# Fitting a nanobody to a mixed polar and nonpolar site on NsrR

This site on NsrR, an HTH-type transcriptional repressor from Streptomyces coelicolor, asks for several kinds of chemistry at once. An aspartate and an arginine lie near a leucine, a tryptophan and exposed loop backbone, so a binder has to cover nonpolar surface while giving partners to the polar groups it takes out of water. The effects described here, structures and outcomes alike, are computed predictions that have not been checked by measurement.

Target sequence: MRLTKFTDLALRSLMRLAVVRDGDEPLATREVAEVVGVPYTHAAKAITRLQHLGVVEARRGRGGGLTLTDLGRRVSVGWLVRELEGEAEVVDCEGDNPCPLRGACRLRRALRDAQEAFYAALDPLTVTDLVAAPTGPVLLGLTDRPSG

Starting nanobody (VHH, 125 residues): QVQLQESGGGLVQAGGSLRLSCTTSGFLSSLSIISWFRQAPGEEREFVGEILLAGPNPRYADSVKGRFTISRDNAKNTFYLQMNSLKTEDTAVYYCARAEYDGNKRPPLEWYDPWGQGTQVTVSS

The predicted pose of the binder on its target:
């Protein structure tokens, strides 16, 4: 099972926002794009989706920028991945060419159980947990020397 | 229409334990918060703890941290408040209540709807 590039981008954007401390300047979308290493337009699309989910807030004007909301700090990574990936199954048994075994397929059931185990492993984690040391300091120091 | 019902209250000696249940019916979105409150006679309703359905980590009032634990059983549509190391000052009617979480810290008290009917917990010395 592989996360989409969009989901990966969204999670990394959240991780960068999660290391911003109270009192620090909010980030611009350009700064998020630079840290994650993607074009501005890709970061902007991910940020828009995260705002729609309520996990990111944006303010316009001087002193404005992006912040992680309290909801964004509280939700599980498993919940985020489910929201960002949607409800699609690992295999397409119901699509344009339905599998003739779709009601009784042991493979389909096994893969659905594996997919749920993947999300269940992420359910105890928050974005804050993901940016604990060593990851958080590395994110903050991407343009600075860590020893300095 | 969401409905909540508490159960599990009773009389217990100080130092003892009780587990309260909040059984839910109706649809709860992933952004619902289930919160426990308590009210002693002559006092205002006090926040005890809460759990966001989309999140893994309950939050607790300082007065109960380390002694109380919130958990859930999705198969039974039930939320639990495990109360350990009970003290006489824990004596109160305990309520569960639901609010929708909109990204703010904690919903104001008036945003909770519905409330359960309450269950009495009495801690004797």
């Amino acid at each position: 099972m592989r996360l989409t590039k969009f989901t990966d981008l969204a999670l990394r954007s959240l991780m960068r926002l999660a290391v911003v401390r109270d009192g620090d300047e909010p980030l611009a979308t350009r700064e998020v794009a630079e840290v994650v290493g993607v074009p501005y337009t890709h970061a902007a699309k991910a940020i828009t989706r995260l705002q729609h989910l309520g996990v990111v807030e944006a303010r316009r004007g001087r002193g404005g920028g992006l912040t992680l909301t309290d909801l964004g700090r509280r939700v599980s990574v498993g919940w985020l991945v489910r929201e960002l990936e949607g409800e699609a199954e690992v295999v397409d048994c119901e699509g344009d060419n339905p599998c003739p075994l779709r009601g009784a397929c042991r493979l389909r059931r096994a893969l659905r159980d594996a997919q749920e185990a993947f999300y269940a492993a992420l359910d105890p984690l928050t974005v804050t947990d993901l940016v604990a040391a060593p990851t958080g300091p590395v994110l903050l120091g991407l343009t600075d020397r860590p020893s300095g | 229409q969401v409905q909540l019902q508490e159960s599990g209250g009773g009389l217990v000696q100080a130092g003892g334990s009780l587990r309260l249940s909040c059984t839910t019916s109706g649809f709860l979105s992933s952004l619902s918060i289930i919160s426990w409150f308590r009210q002693a006679p002559g006092e205002e309703r006090e926040f005890v703890g809460e759990i966001l359905l989309a999140g893994p980590n309950p939050r607790y009032a300082d007065s109960v941290k380390g002694r109380f634990t919130i958990s859930r059983d999705n198969a039974k549509n039930t939320f639990y408040l495990q109360m350990n190391s009970l003290k006489t000052e824990d004596t109160a009617v305990y309520y569960c209540a639901r609010a929708e979480y909109d990204g703010n810290k904690r919903p104001p008290l008036e945003w909770y709807d519905p409330w359960g009917q309450g269950t009495q917990v009495t801690v004797s010395s």

Numbering is sequential along each chain and follows no antibody scheme.

In the starting design, which is the first baseline, CDR1 residues S30 and L31 meet target W79 and L71. In CDR2, E50 and R59 form salt bridges with target R74 and D70 respectively, and A54 makes a backbone hydrogen bond with target S76. CDR3 contributes Y101, which lies against target D70, L71 and R74.

## D to G at position 102

The predicted affinity class for D to G at position 102 is essentially unaltered. Neither residue holds a steady target contact from this CDR3 position, although nearby binder N104 now rests against target D70. The baseline stays.

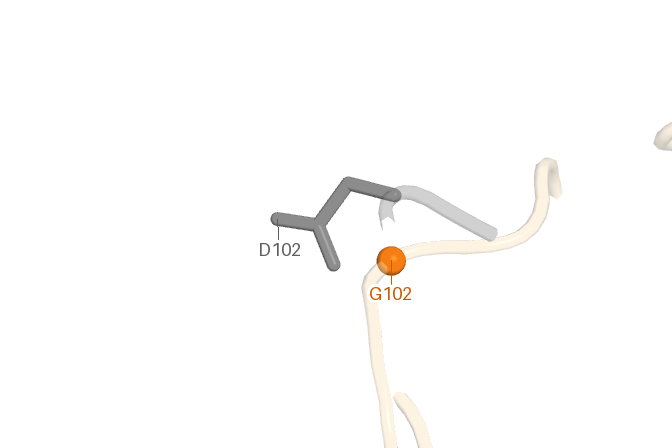
D to G at position 102, with the old side chain gray and the new residue orange; target residues, blue in other close-ups, are too distant to draw. The close-ups each come from a single predicted structure, whose polar contacts are dashed; the text follows the consensus of the predictions, so the two can differ.

## P to V at position 56

The variant with P to V at position 56 is predicted to be about as able to bind NsrR as the baseline. Both side chains fit against target S76, P124 and T126. Valine also has the backbone NH that proline lacks, and a backbone hydrogen bond to target R74 appears. Binder Y101 gains a hydrogen bond to the same arginine, but these additions bring no clear benefit, and the baseline stays.

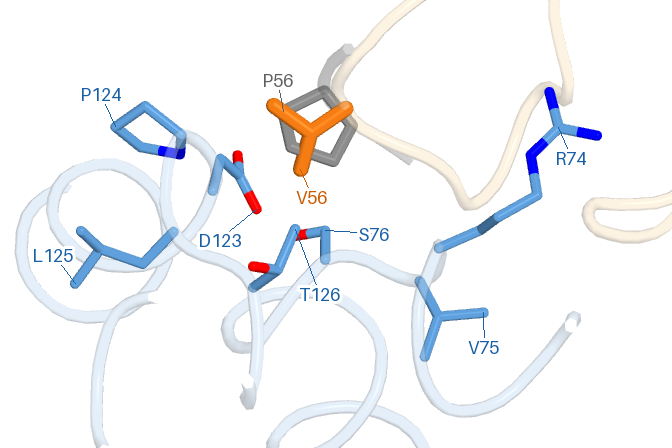
P to V at position 56, beside target R74 to S76 and D123 to T126.

## N to R at position 104

Think of N to R at position 104 as a slight upgrade to predicted binding. The CDR3 asparagine only grazes target D70, and the arginine has no lasting contact, so the contacts do not explain the gain. This design becomes the baseline.

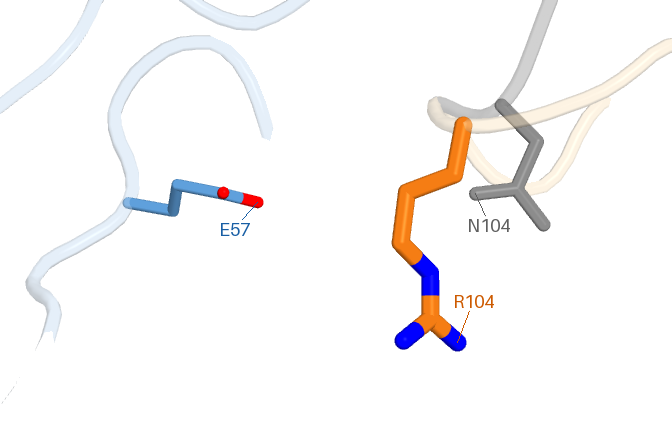
N to R at position 104, with target E57.

## P to V at position 56, D to K at 102, R to N at 104

If P to V at position 56, D to K at position 102 and R to N at position 104 are made together, the binder is expected to bind better. V56 again adds a backbone bond to target R74. The restored N104, unlike the arginine, hydrogen-bonds to target E57 and the backbone of D70, and leans on T69. Binder L52 also reaches target L71.

Only K102 separates this design from the earlier V56 design, which suggests that the lysine helps in this setting. Like the aspartate, it has no steady target contact, so it may act through charge or loop shape. This is the new baseline, carrying V56, K102 and N104.

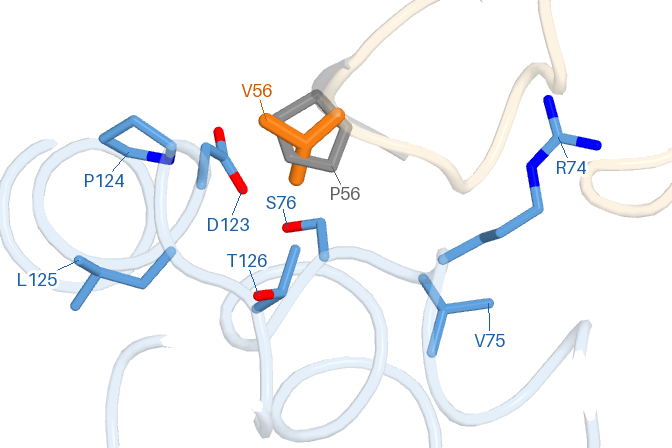
P to V at position 56 in the combined design, with target R74 to S76 and D123 to T126.

## E to W at position 50, L to I at 52, A to S at 54

For predicted binding to NsrR, E to W at position 50, L to I at position 52 and A to S at position 54 are together strongly unfavorable. In the baseline, binder E50 pairs with target R74, L52 lies against L71 and R74, and A54 meets S76 and W79. The variant cannot be placed reliably on the target. Trading a salt bridge for a bulky ring is a plausible cause, but the three effects cannot be separated. None is kept.

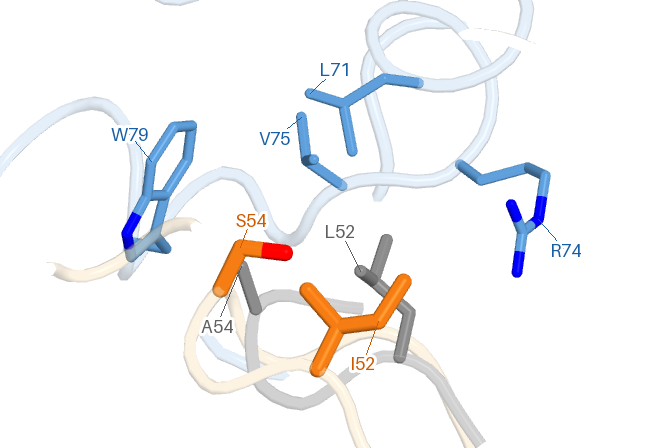
A to S at position 54 and L to I at position 52, with target L71, R74, V75 and W79.

## A to G at position 54, G to S at 103, W to D at 111

The predicted affinity class for A to G at position 54, G to S at position 103 and W to D at position 111 is severely compromised. No dependable bound arrangement emerges. The first replacement removes a methyl group beside target W79, the second alters a glycine whose backbone bonds to target L71, and the third puts a charge in place of a ring with no steady target contact. Any of them could contribute, and the baseline stays.

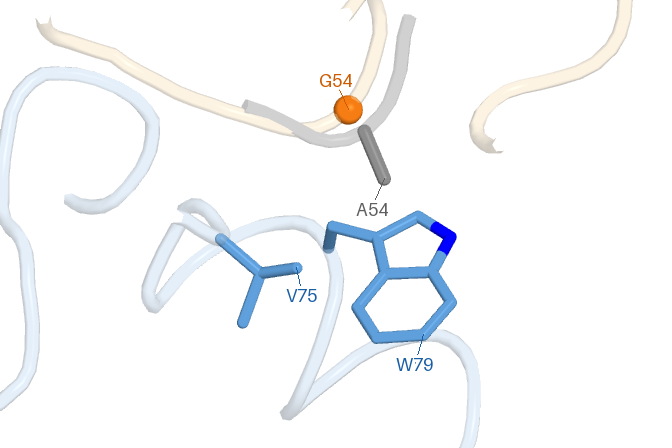
A to G at position 54, with target V75 and W79.

## S to D at position 30

The variant with S to D at position 30 is modelled as about equally able to bind. Aspartate preserves serine's hydrogen bond and packing with target W79, but brings a negative charge near target E83. Binder Y101 gains a hydrogen bond to target R74, so small gains and costs may cancel. S30 is retained.

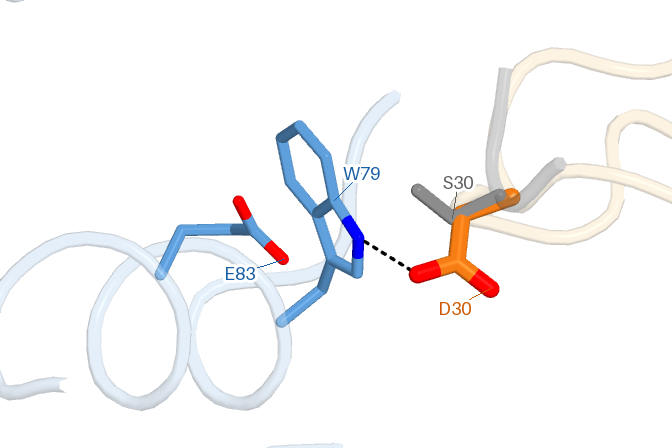
S to D at position 30, with target W79 and E83.

## G to T at position 55

Think of G to T at position 55 as a downgrade to predicted binding. The CDR2 glycine only brushes target R74, V75 and S76. Threonine presses against R74 and V75, but binder L31 loses target L71 and W79, and binder L52 loses R74. The added bulk seems to push neighboring contacts apart, and G55 is retained.

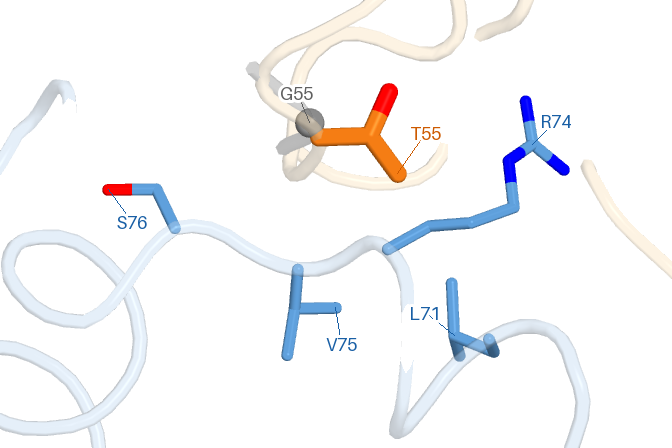
G to T at position 55, with target L71, R74, V75 and S76.

## V to Y at position 56

With V to Y at position 56, the binder is expected to bind about equally well. Tyrosine lies against target D123 and P124, giving up valine's contacts with S76 and T126 and its backbone bond to R74. Binder L31 loses target W79, while CDR3 gains some contacts and loses others. The position appears to tolerate a ring without profiting from it, and V56 stays.

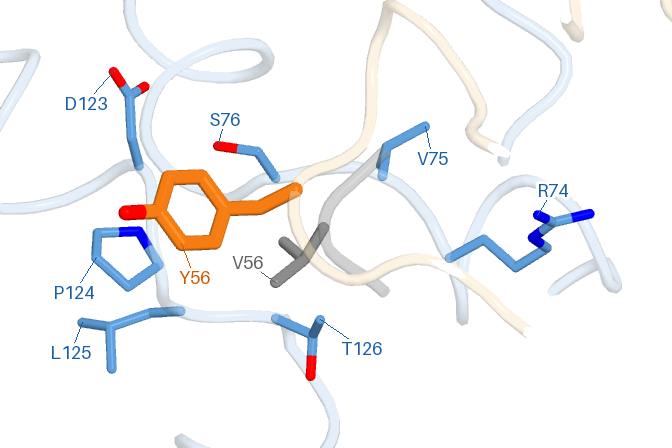
V to Y at position 56, with target R74 to S76 and D123 to T126.

## Y to F at position 101

On predicted binding to NsrR, Y to F at position 101 has no clear effect. Removing the hydroxyl removes the hydrogen bond to target D70, and the ring now touches target D70 and L71 instead of L71 and R74. Binder L52 and G103 lose their contacts with target L71. The hydroxyl seems dispensable here, though the baseline keeps Y101.

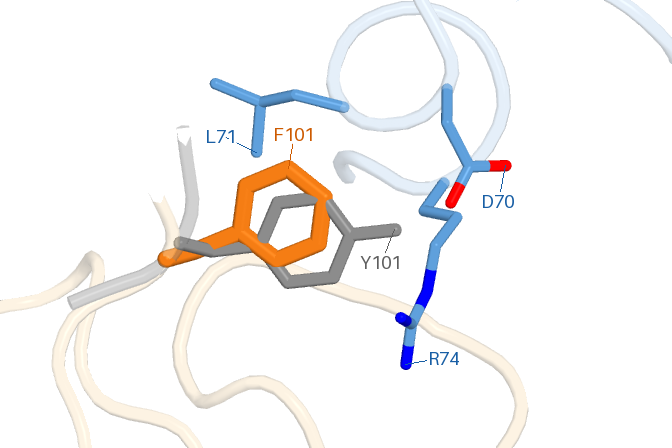
Y to F at position 101, with target D70, L71 and R74.

## G to L at position 103

The predicted affinity class for G to L at position 103 is compromised. Glycine's backbone hydrogen bond to target L71 disappears, and leucine finds no steady partner. Binder N104 trades its bond with target E57 for bonds to target G54 and T69, while binder S30 and L52 lose some packing. Glycine may permit a CDR3 shape that leucine disfavors. The baseline stays.

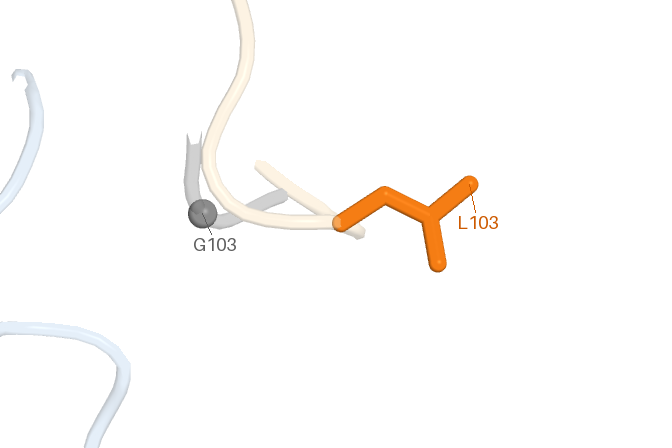
G to L at position 103, with the old binder laid onto the new pose and no target residue near enough to draw.

## R to Y at position 106

The variant with R to Y at position 106 is predicted to be better able to bind NsrR. The CDR3 arginine has no steady contact, and tyrosine only skims target D70 and R74. Binder Y101 exchanges packing against target R74 for a hydrogen bond, binder N104 reaches target G54, and binder L52 and G103 let go of target L71.

These mixed changes do not clearly explain the gain, although removing a positive charge near target R74 might help. This design becomes the baseline.

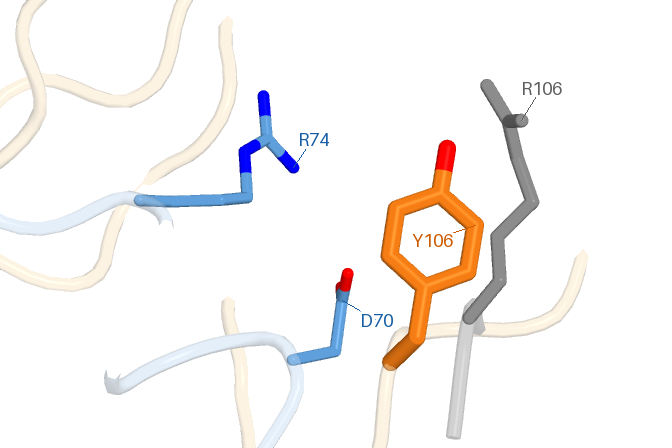
R to Y at position 106, with target D70 and R74.

## G to Q at position 55

Think of G to Q at position 55 as a large downgrade to predicted binding. Glycine sits lightly against target R74, V75 and S76, whereas the glutamine design has no trustworthy placement. Together with the threonine result, this suggests that the loop needs glycine's small size or backbone freedom. The baseline stays.

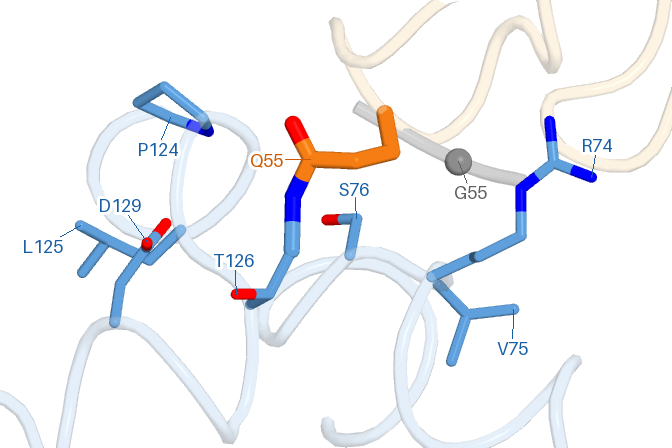
G to Q at position 55, with target R74 to S76, P124 to T126 and D129.

## A to P at position 54, G to S at 55, Y to F at 101

If A to P at position 54, G to S at position 55 and Y to F at position 101 are made, the binder is expected to bind far worse. The complex is too uncertain to assign new contacts. Proline constrains a backbone that had bonded to target S76, serine adds bulk next door, and phenylalanine cannot keep tyrosine's hydrogen bonds to target D70 and R74. F101 alone is tolerated on an earlier baseline, so suspicion falls on the CDR2 pair, without singling out either. None is kept.

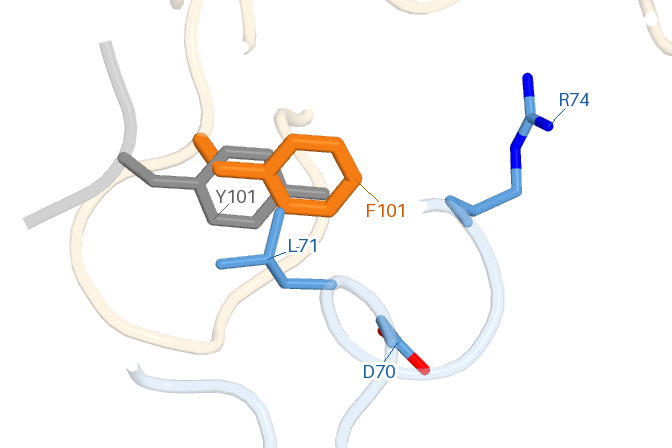
Y to F at position 101 in the combined design, with target D70, L71 and R74.

## The resulting design

The best design overall carries P to V at position 56, D to K at position 102 and R to Y at position 106. It is predicted to bind far better than the starting nanobody, and its interface is modelled with confidence.

Final sequence: QVQLQESGGGLVQAGGSLRLSCTTSGFLSSLSIISWFRQAPGEEREFVGEILLAGVNPRYADSVKGRFTISRDNAKNTFYLQMNSLKTEDTAVYYCARAEYKGNKYPPLEWYDPWGQGTQVTVSS

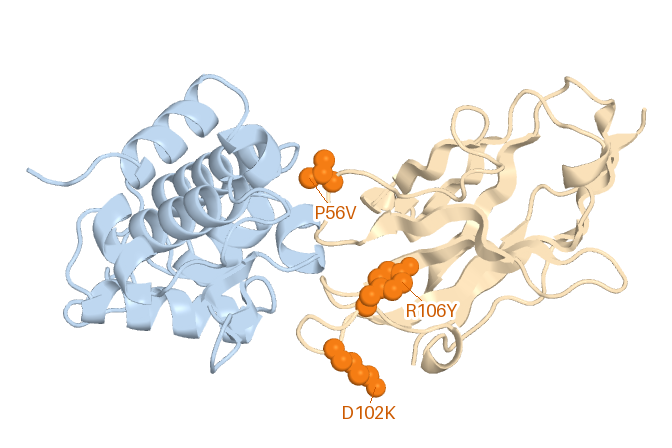
The whole final complex, with the target pale blue, the binder pale orange and the side chains that differ from the start as orange spheres.

## What NsrR wants from a binder

The predictions favor an interface centered on CDR2. Acidic E50 and basic R59 complement target R74 and D70, nonpolar L52 lies along R74, and the small A54 and G55 bring the loop close to target S76. Valine at binder position 56 covers target P124 and T126, though proline and tyrosine fare similarly.

Around this core, the favored binder has a small hydrogen-bonding residue at 30 for target W79, leucine at 31 for target L71 and W79, and an aromatic ring at 101. Lysine at 102 and tyrosine at 106 are favored despite little direct contact.

The predictions disfavor bulk in place of binder G55 or G103, and every tested combination that alters A54. An extra local contact is worth little if the rest of the interface loosens to make room for it.